Mutations in a nanobody directed at a Ferrovibrio DUF3293 domain-containing protein

The target was a DUF3293 domain-containing protein from Ferrovibrio, or possibly one domain of it: MRGYRATTYAVTLPAKNHIDCEMLGLRLDENSPQADTFLKTVKAQSITCLNAWNPQSRVLNVTRNMAAHQRLRRDLAGYTALPHLGVPDRSTWRPEPGFAVLDLETEKAMALAQRHGQFGIVRYERGGIAELILTRLALK

The starting binder was a nanobody (VHH) of 116 residues: QLQLVESGGGLVQAGGSMRLSCAASGTIVNYLVGWHRQAPGKQRELVAKILAGLPFYDDSVKGRFTISRDNTKNTVYLQMNSLKVEDTAVYYCAALNIEDLPAEYWGQGTQVTVSS

The site was made mainly of target strands and loops. In the starting model, target Trp93, on a loop, was surrounded by binder Leu32, His36, Leu46, Lys49, Ala94 and Leu96, and the adjacent target Arg94 formed a salt bridge with binder Glu104. The binder's CDR2 loop covered target strand residues Thr8, Met23, Leu85 and Val87, while CDR1 reached target Ile19 and Cys21 on another loop. Numbering is sequential along each chain and follows no antibody scheme. All structures and outcomes described here are computed predictions, plausible but unverified by measurement.

Round 1 changed binder lysine 49 to phenylalanine. This CDR2 lysine lay against target Trp93 and hydrogen bonded to the backbone of target Thr92. If the mutation were made, the model indicated, binding would probably be compromised. The variant could not be placed reliably on the target and was set aside. A phenyl ring cannot donate the lysine's hydrogen bond, which may explain the loss.

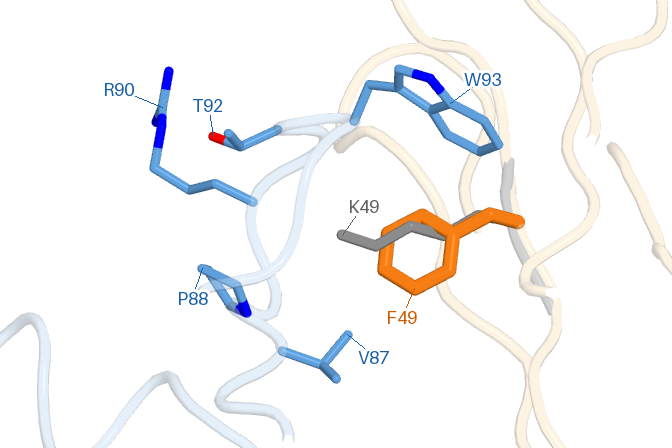
Binder lysine 49 (gray) to phenylalanine (orange), overlaid on the earlier design's pose, with target Val87, Thr92 and Trp93 among the residues in blue. Each close-up shows one of several predicted models, with close polar atoms joined by dashes; the discussion ignores those that don't recur across predictions.

Round 2 changed binder leucine 32 to methionine, at a CDR1 position in contact with target Trp93 and Pro95. The predicted effect was a tighter hold on the target, and the variant became the best design so far. Met32 kept both contacts, and binder Lys49 gained a hydrogen bond to the backbone of target Trp93. The flexible, unbranched side chain may have let that loop settle more closely.

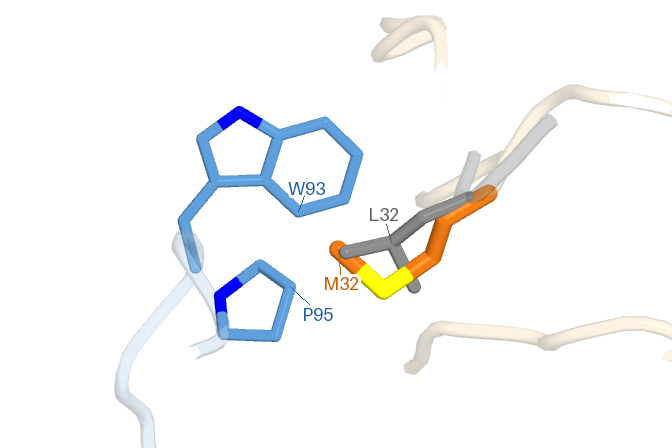
Binder leucine 32 to methionine, with target Trp93 and Pro95.

Round 3 changed binder glycine 34 to phenylalanine, where CDR1 only grazed target Trp93. This variant's predicted binding was far weaker than that of the best design so far, and Gly34 was kept. No dependable model of the complex emerged. Glycine has no side chain, so a ring here probably took up space needed by the target tryptophan or the binder residues around it.

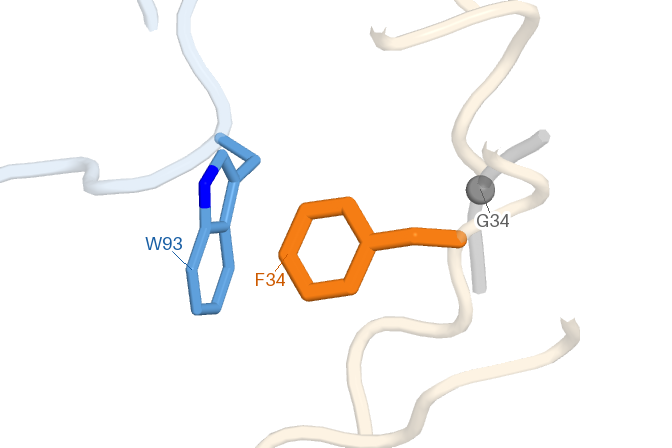
Binder glycine 34 to phenylalanine, with target Trp93.

Round 4 changed binder leucine 54 to valine. This CDR2 leucine lightly brushed target Ala10, Met23, Leu24 and Gly25. Introducing valine brought a decline in predicted binding, and Leu54 stayed. Val54 rested on target Met23, binder Asn71 and Thr72 reached target Ile19, and binder Ile98 met target Pro97. However, binder Leu46 lost target Ser91, binder Phe56 lost target Thr8, and binder Lys49 lost its hydrogen bond to target Trp93. The shorter, beta-branched residue may have shifted the binder into a poorer set of contacts.

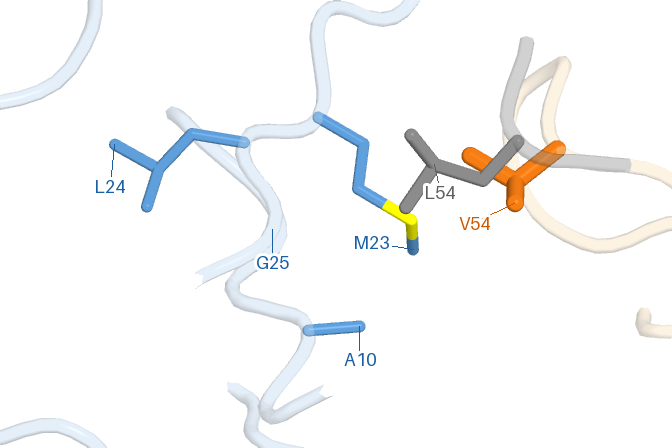
Binder leucine 54 to valine, with target Ala10, Met23, Leu24 and Gly25.

Round 5 changed binder methionine 32 to tyrosine, replacing a side chain that lay on target Trp93 and Pro95. Against the best design so far, the variant was predicted to lose on binding, and Met32 remained. Tyr32 kept both contacts and hydrogen bonded to the backbone of target Trp93, but binder Lys49 lost its own bond to that backbone. The rigid ring plausibly disturbed a more favorable arrangement.

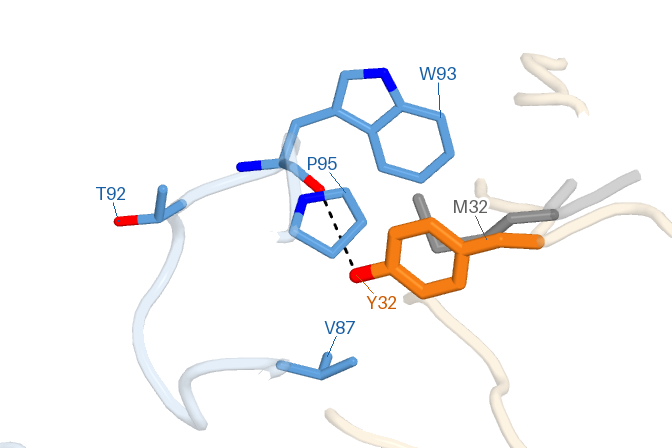
Binder methionine 32 to tyrosine, with target Val87, Thr92, Trp93 and Pro95.

Round 6 changed binder alanine 95 to valine, at a CDR3 position in marginal contact with target Trp93. Were this mutation made, binding would be expected to suffer severely, so Ala95 was retained. The variant had no clear placement on the target. So faint an original contact does not explain the loss, although added bulk might have displaced binder Ala94 and Leu96, which both lined the target tryptophan.

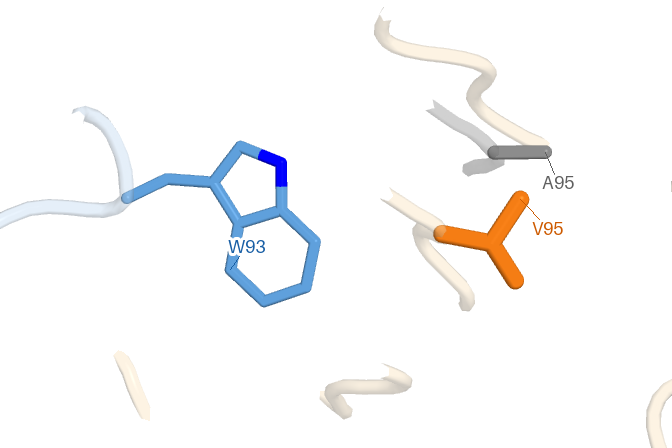
Binder alanine 95 to valine, with target Trp93.

Round 7 changed binder phenylalanine 56 to arginine. The CDR2 ring had covered target Thr8 and Val87. The modelled effect was a much looser hold, and the mutation was discarded. The geometry of the complex became uncertain. Arginine presumably put a charge that prefers water onto a largely nonpolar strand surface, while removing the ring that had suited it.

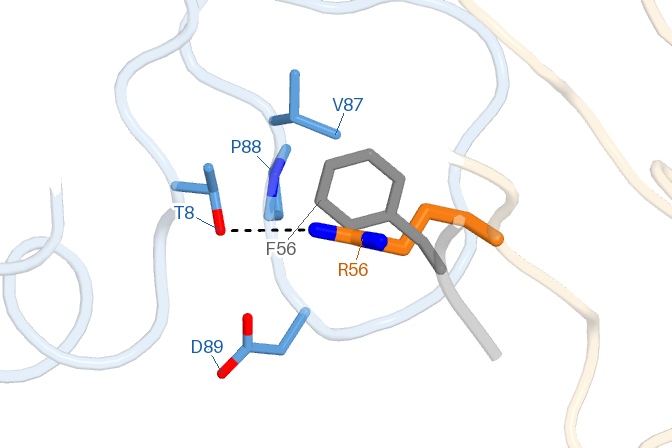
Binder phenylalanine 56 to arginine, with target Thr8, Val87, Pro88 and Asp89.

Round 8 repeated binder lysine 49 to phenylalanine, now with Met32 present. Here the lysine lay along target Trp93 and hydrogen bonded to the backbones of target Thr92 and Trp93. The variant's computed binding was far weaker than that of the best design so far, and Lys49 stayed. Again no reliable arrangement was found. The losses in both backgrounds suggest that this target loop needed a hydrogen bond donor as well as nonpolar contact.

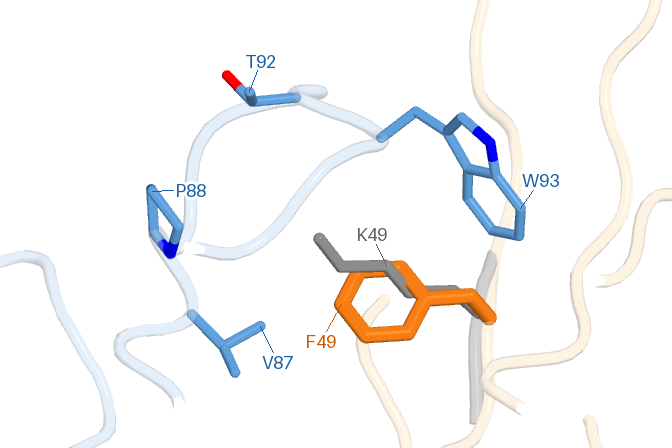
Binder lysine 49 to phenylalanine, overlaid on the earlier design's pose, with target Val87, Pro88, Thr92 and Trp93.

Round 9 changed binder alanine 52 to leucine, where CDR2 met target Cys21 and Met23. Introducing leucine lowered predicted binding, and Ala52 was kept. Leu52 touched the same target residues. Binder Glu104 gained a hydrogen bond to target Trp93, while binder Lys49 lost its bond to that residue's backbone. The extra bulk found no new partner and may have nudged the binder out of position.

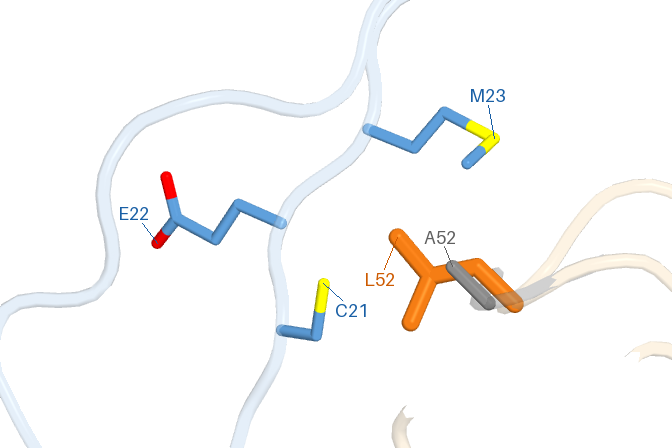
Binder alanine 52 to leucine, with target Cys21, Glu22 and Met23.

Round 10 changed binder glycine 34 to lysine, at a position that scarcely reached target Trp93. Against the best design so far, the variant lost heavily on predicted binding and was dropped. Its position on the target was unresolved. Since aromatic and charged replacements both fared badly, lack of room was the simplest shared explanation.

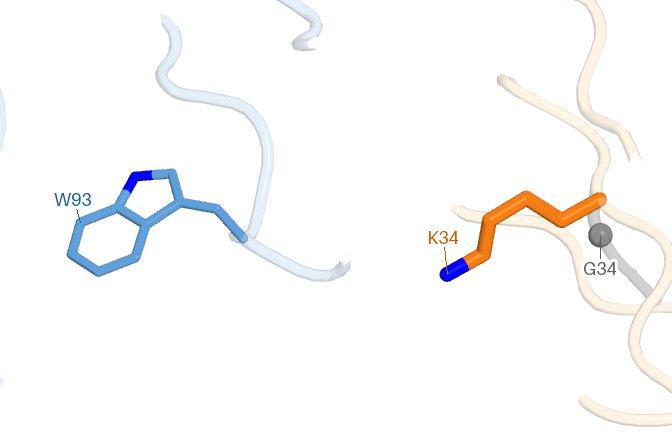
Binder glycine 34 to lysine, with target Trp93.

Round 11 changed binder methionine 32 to tryptophan, altering the contact with target Trp93 and Pro95. If this mutation were made, the prediction suggested, binding would be greatly compromised, so Met32 was retained. No trustworthy complex was obtained. Together with the milder loss for tyrosine, this suggested that larger rings fitted progressively worse beside the target's own tryptophan.

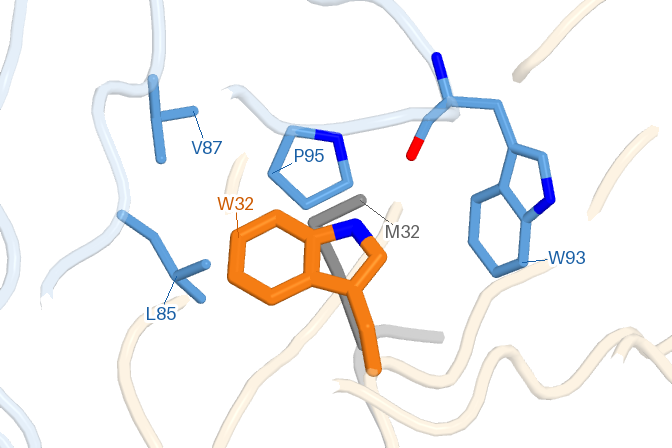
Binder methionine 32 to tryptophan, with target Leu85, Val87, Trp93 and Pro95.

Round 12 changed binder alanine 52 to phenylalanine. The alanine sat against target Cys21 and Met23. The predicted effect was a looser hold, and Ala52 again stayed. Phe52 kept those contacts, and binder Glu104 gained a hydrogen bond to target Trp93. No contact was lost, so the contacts do not explain the decline, but crowding would fit both this variant and the leucine one.

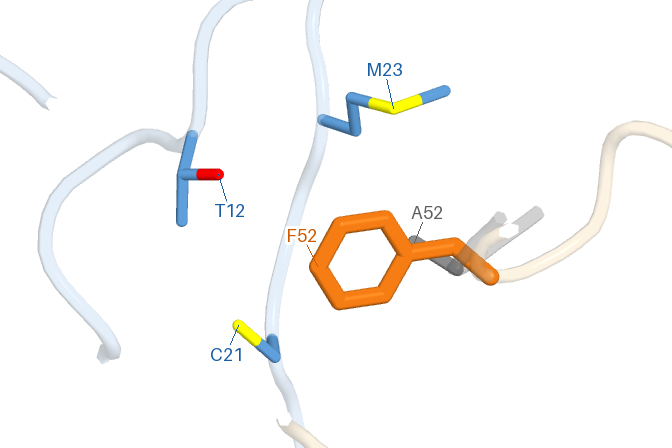
Binder alanine 52 to phenylalanine, with target Thr12, Cys21 and Met23.

Round 13 changed binder leucine 51 to asparagine, where CDR2 bridged target Met23 and Leu85. This variant's modelled binding was weaker than that of the best design so far, and Leu51 was kept. Asn51 touched both residues, and binder Asn71 and Thr72 reached target Ile19. Binder Val29, Leu46 and Phe56 lost contact with target Cys21, Ser91 and Thr8, respectively. A polar amide was probably a poor match for hydrophobic neighbors, which could not replace its hydrogen bonds to water.

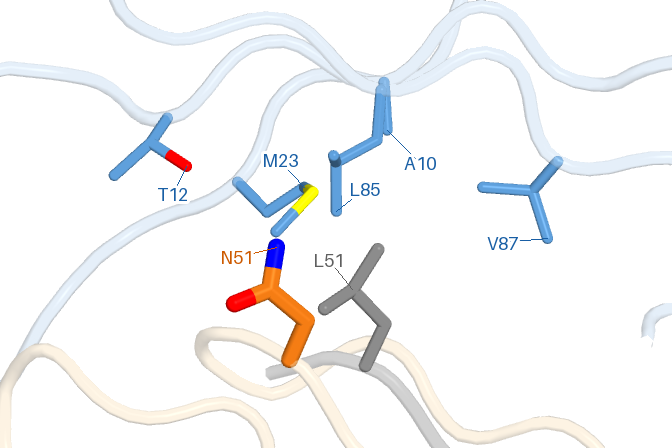
Binder leucine 51 to asparagine, with target Ala10, Thr12, Met23, Leu85 and Val87.

Round 14 changed binder asparagine 30 to arginine. This CDR1 asparagine made only glancing contact with target Cys21. Introducing arginine improved predicted binding, and the variant, carrying Arg30 and Met32, became the best design so far. Arg30 lay against target Cys21 and hydrogen bonded to the backbone of target Asp20. Its length probably let it engage a loop that asparagine could hardly reach.

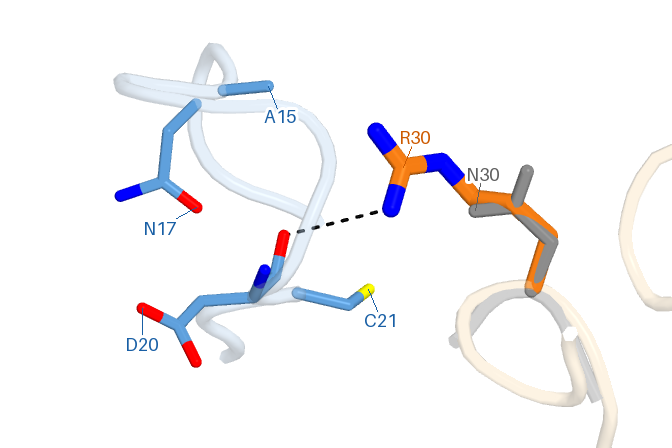
Binder asparagine 30 to arginine, with target Ala15, Asn17, Asp20 and Cys21.

Round 15 changed binder phenylalanine 56 to isoleucine, removing the ring that spanned target Thr8 and Val87. Against the best design so far, the variant was expected to lose on binding, and Phe56 remained. Ile56 kept only target Val87, while binder Leu54 picked up target Thr8. Hydrophobicity alone seemed insufficient, and the broad, flat ring probably covered these strands better.

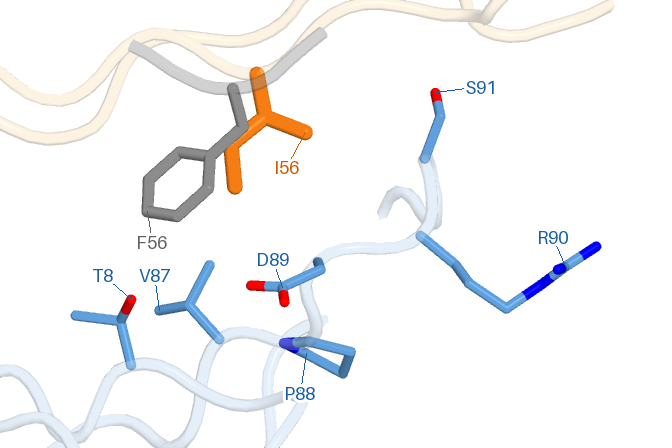
Binder phenylalanine 56 to isoleucine, with target Thr8 and Val87 through Ser91.

Round 16 changed binder proline 102 to alanine. This CDR3 proline had rested on target Val62 at the start but by now only skimmed it. If the mutation were made, the model indicated, binding would probably improve, and Ala102 joined Arg30 and Met32 in the best design so far. The alanine made no persistent contact with the target, so its contacts do not explain the gain. Removing proline's backbone constraint may have helped binder Leu101 and Glu104 settle against the target.

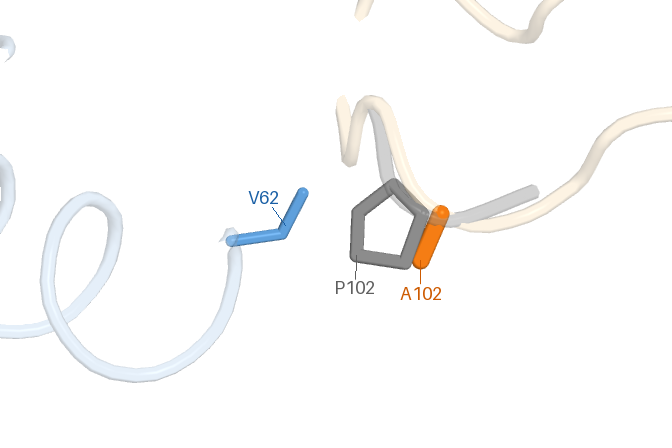
Binder proline 102 to alanine, with target Val62.

Round 17 changed binder methionine 32 to glutamine, at its contact with target Trp93 and Pro95. The computed effect was a far looser hold, and the mutation was discarded. Gln32 left both partners and only grazed target Val87. Binder Leu46 lost target Thr92, and binder Asp58 lost both its hydrogen bond and its packing with target Ser91. Glutamine resembles methionine in length, so the position apparently required nonpolar character as well as suitable size.

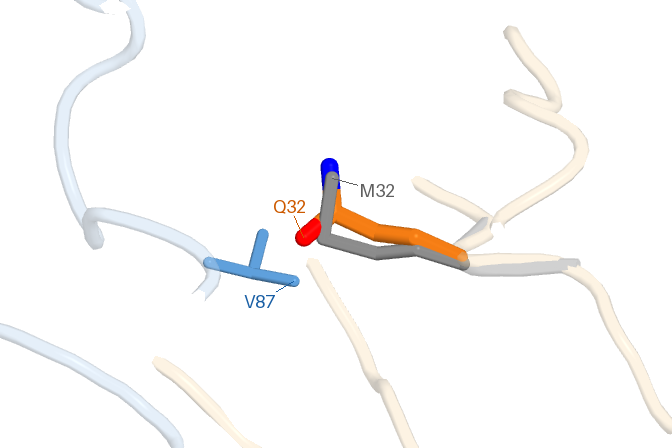
Binder methionine 32 to glutamine, with the earlier binder overlaid on the new pose and target Val87 shown.

The best design overall combined binder asparagine 30 to arginine, leucine 32 to methionine and proline 102 to alanine. It was predicted to bind far better than the starting design, and its interface was modelled with confidence.

Its sequence was: QLQLVESGGGLVQAGGSMRLSCAASGTIVRYMVGWHRQAPGKQRELVAKILAGLPFYDDSVKGRFTISRDNTKNTVYLQMNSLKVEDTAVYYCAALNIEDLAAEYWGQGTQVTVSS

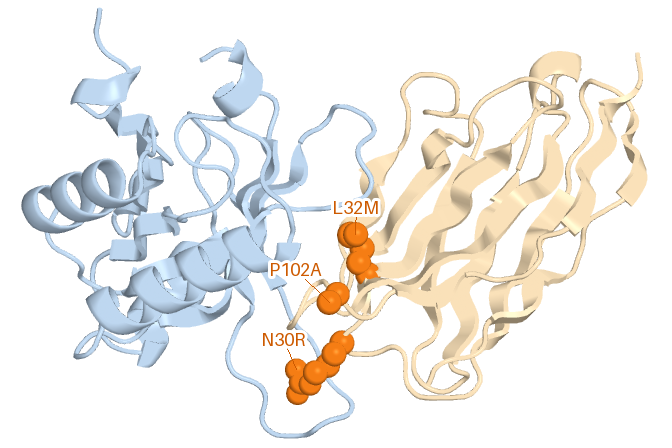
The whole final complex, with the target in pale blue, the binder in pale orange and the side chains that differ from the start as orange spheres.

Above all, the predictions favored a close but uncrowded enclosure for target Trp93, provided by binder Met32, His36, Leu46, Lys49, Ala94 and Leu96. Binder position 32 did best with a flexible, nonpolar side chain, position 49 with a lysine donating hydrogen bonds to the target backbone, and positions 34 and 95 with the small glycine and alanine. Nearby, binder Asp58 hydrogen bonded to target Ser91, the backbone of binder Leu101 hydrogen bonded to target Arg94, and binder Glu104 engaged target Trp93 and Arg94, although these binder positions were never varied.

Over the target strands, the predictions favored hydrophobic binder residues of particular shapes: leucine at 51 and 54, a small alanine at 52 and an aromatic ring at 56. At the edges they favored a long hydrogen bond donor at binder position 30 and alanine over proline at 102. They disfavored added bulk at binder positions 34, 52 and 95, aromatic rings at 32 and 49, polar or charged replacements at 32, 51 and 56, and smaller, beta-branched residues at 54 and 56.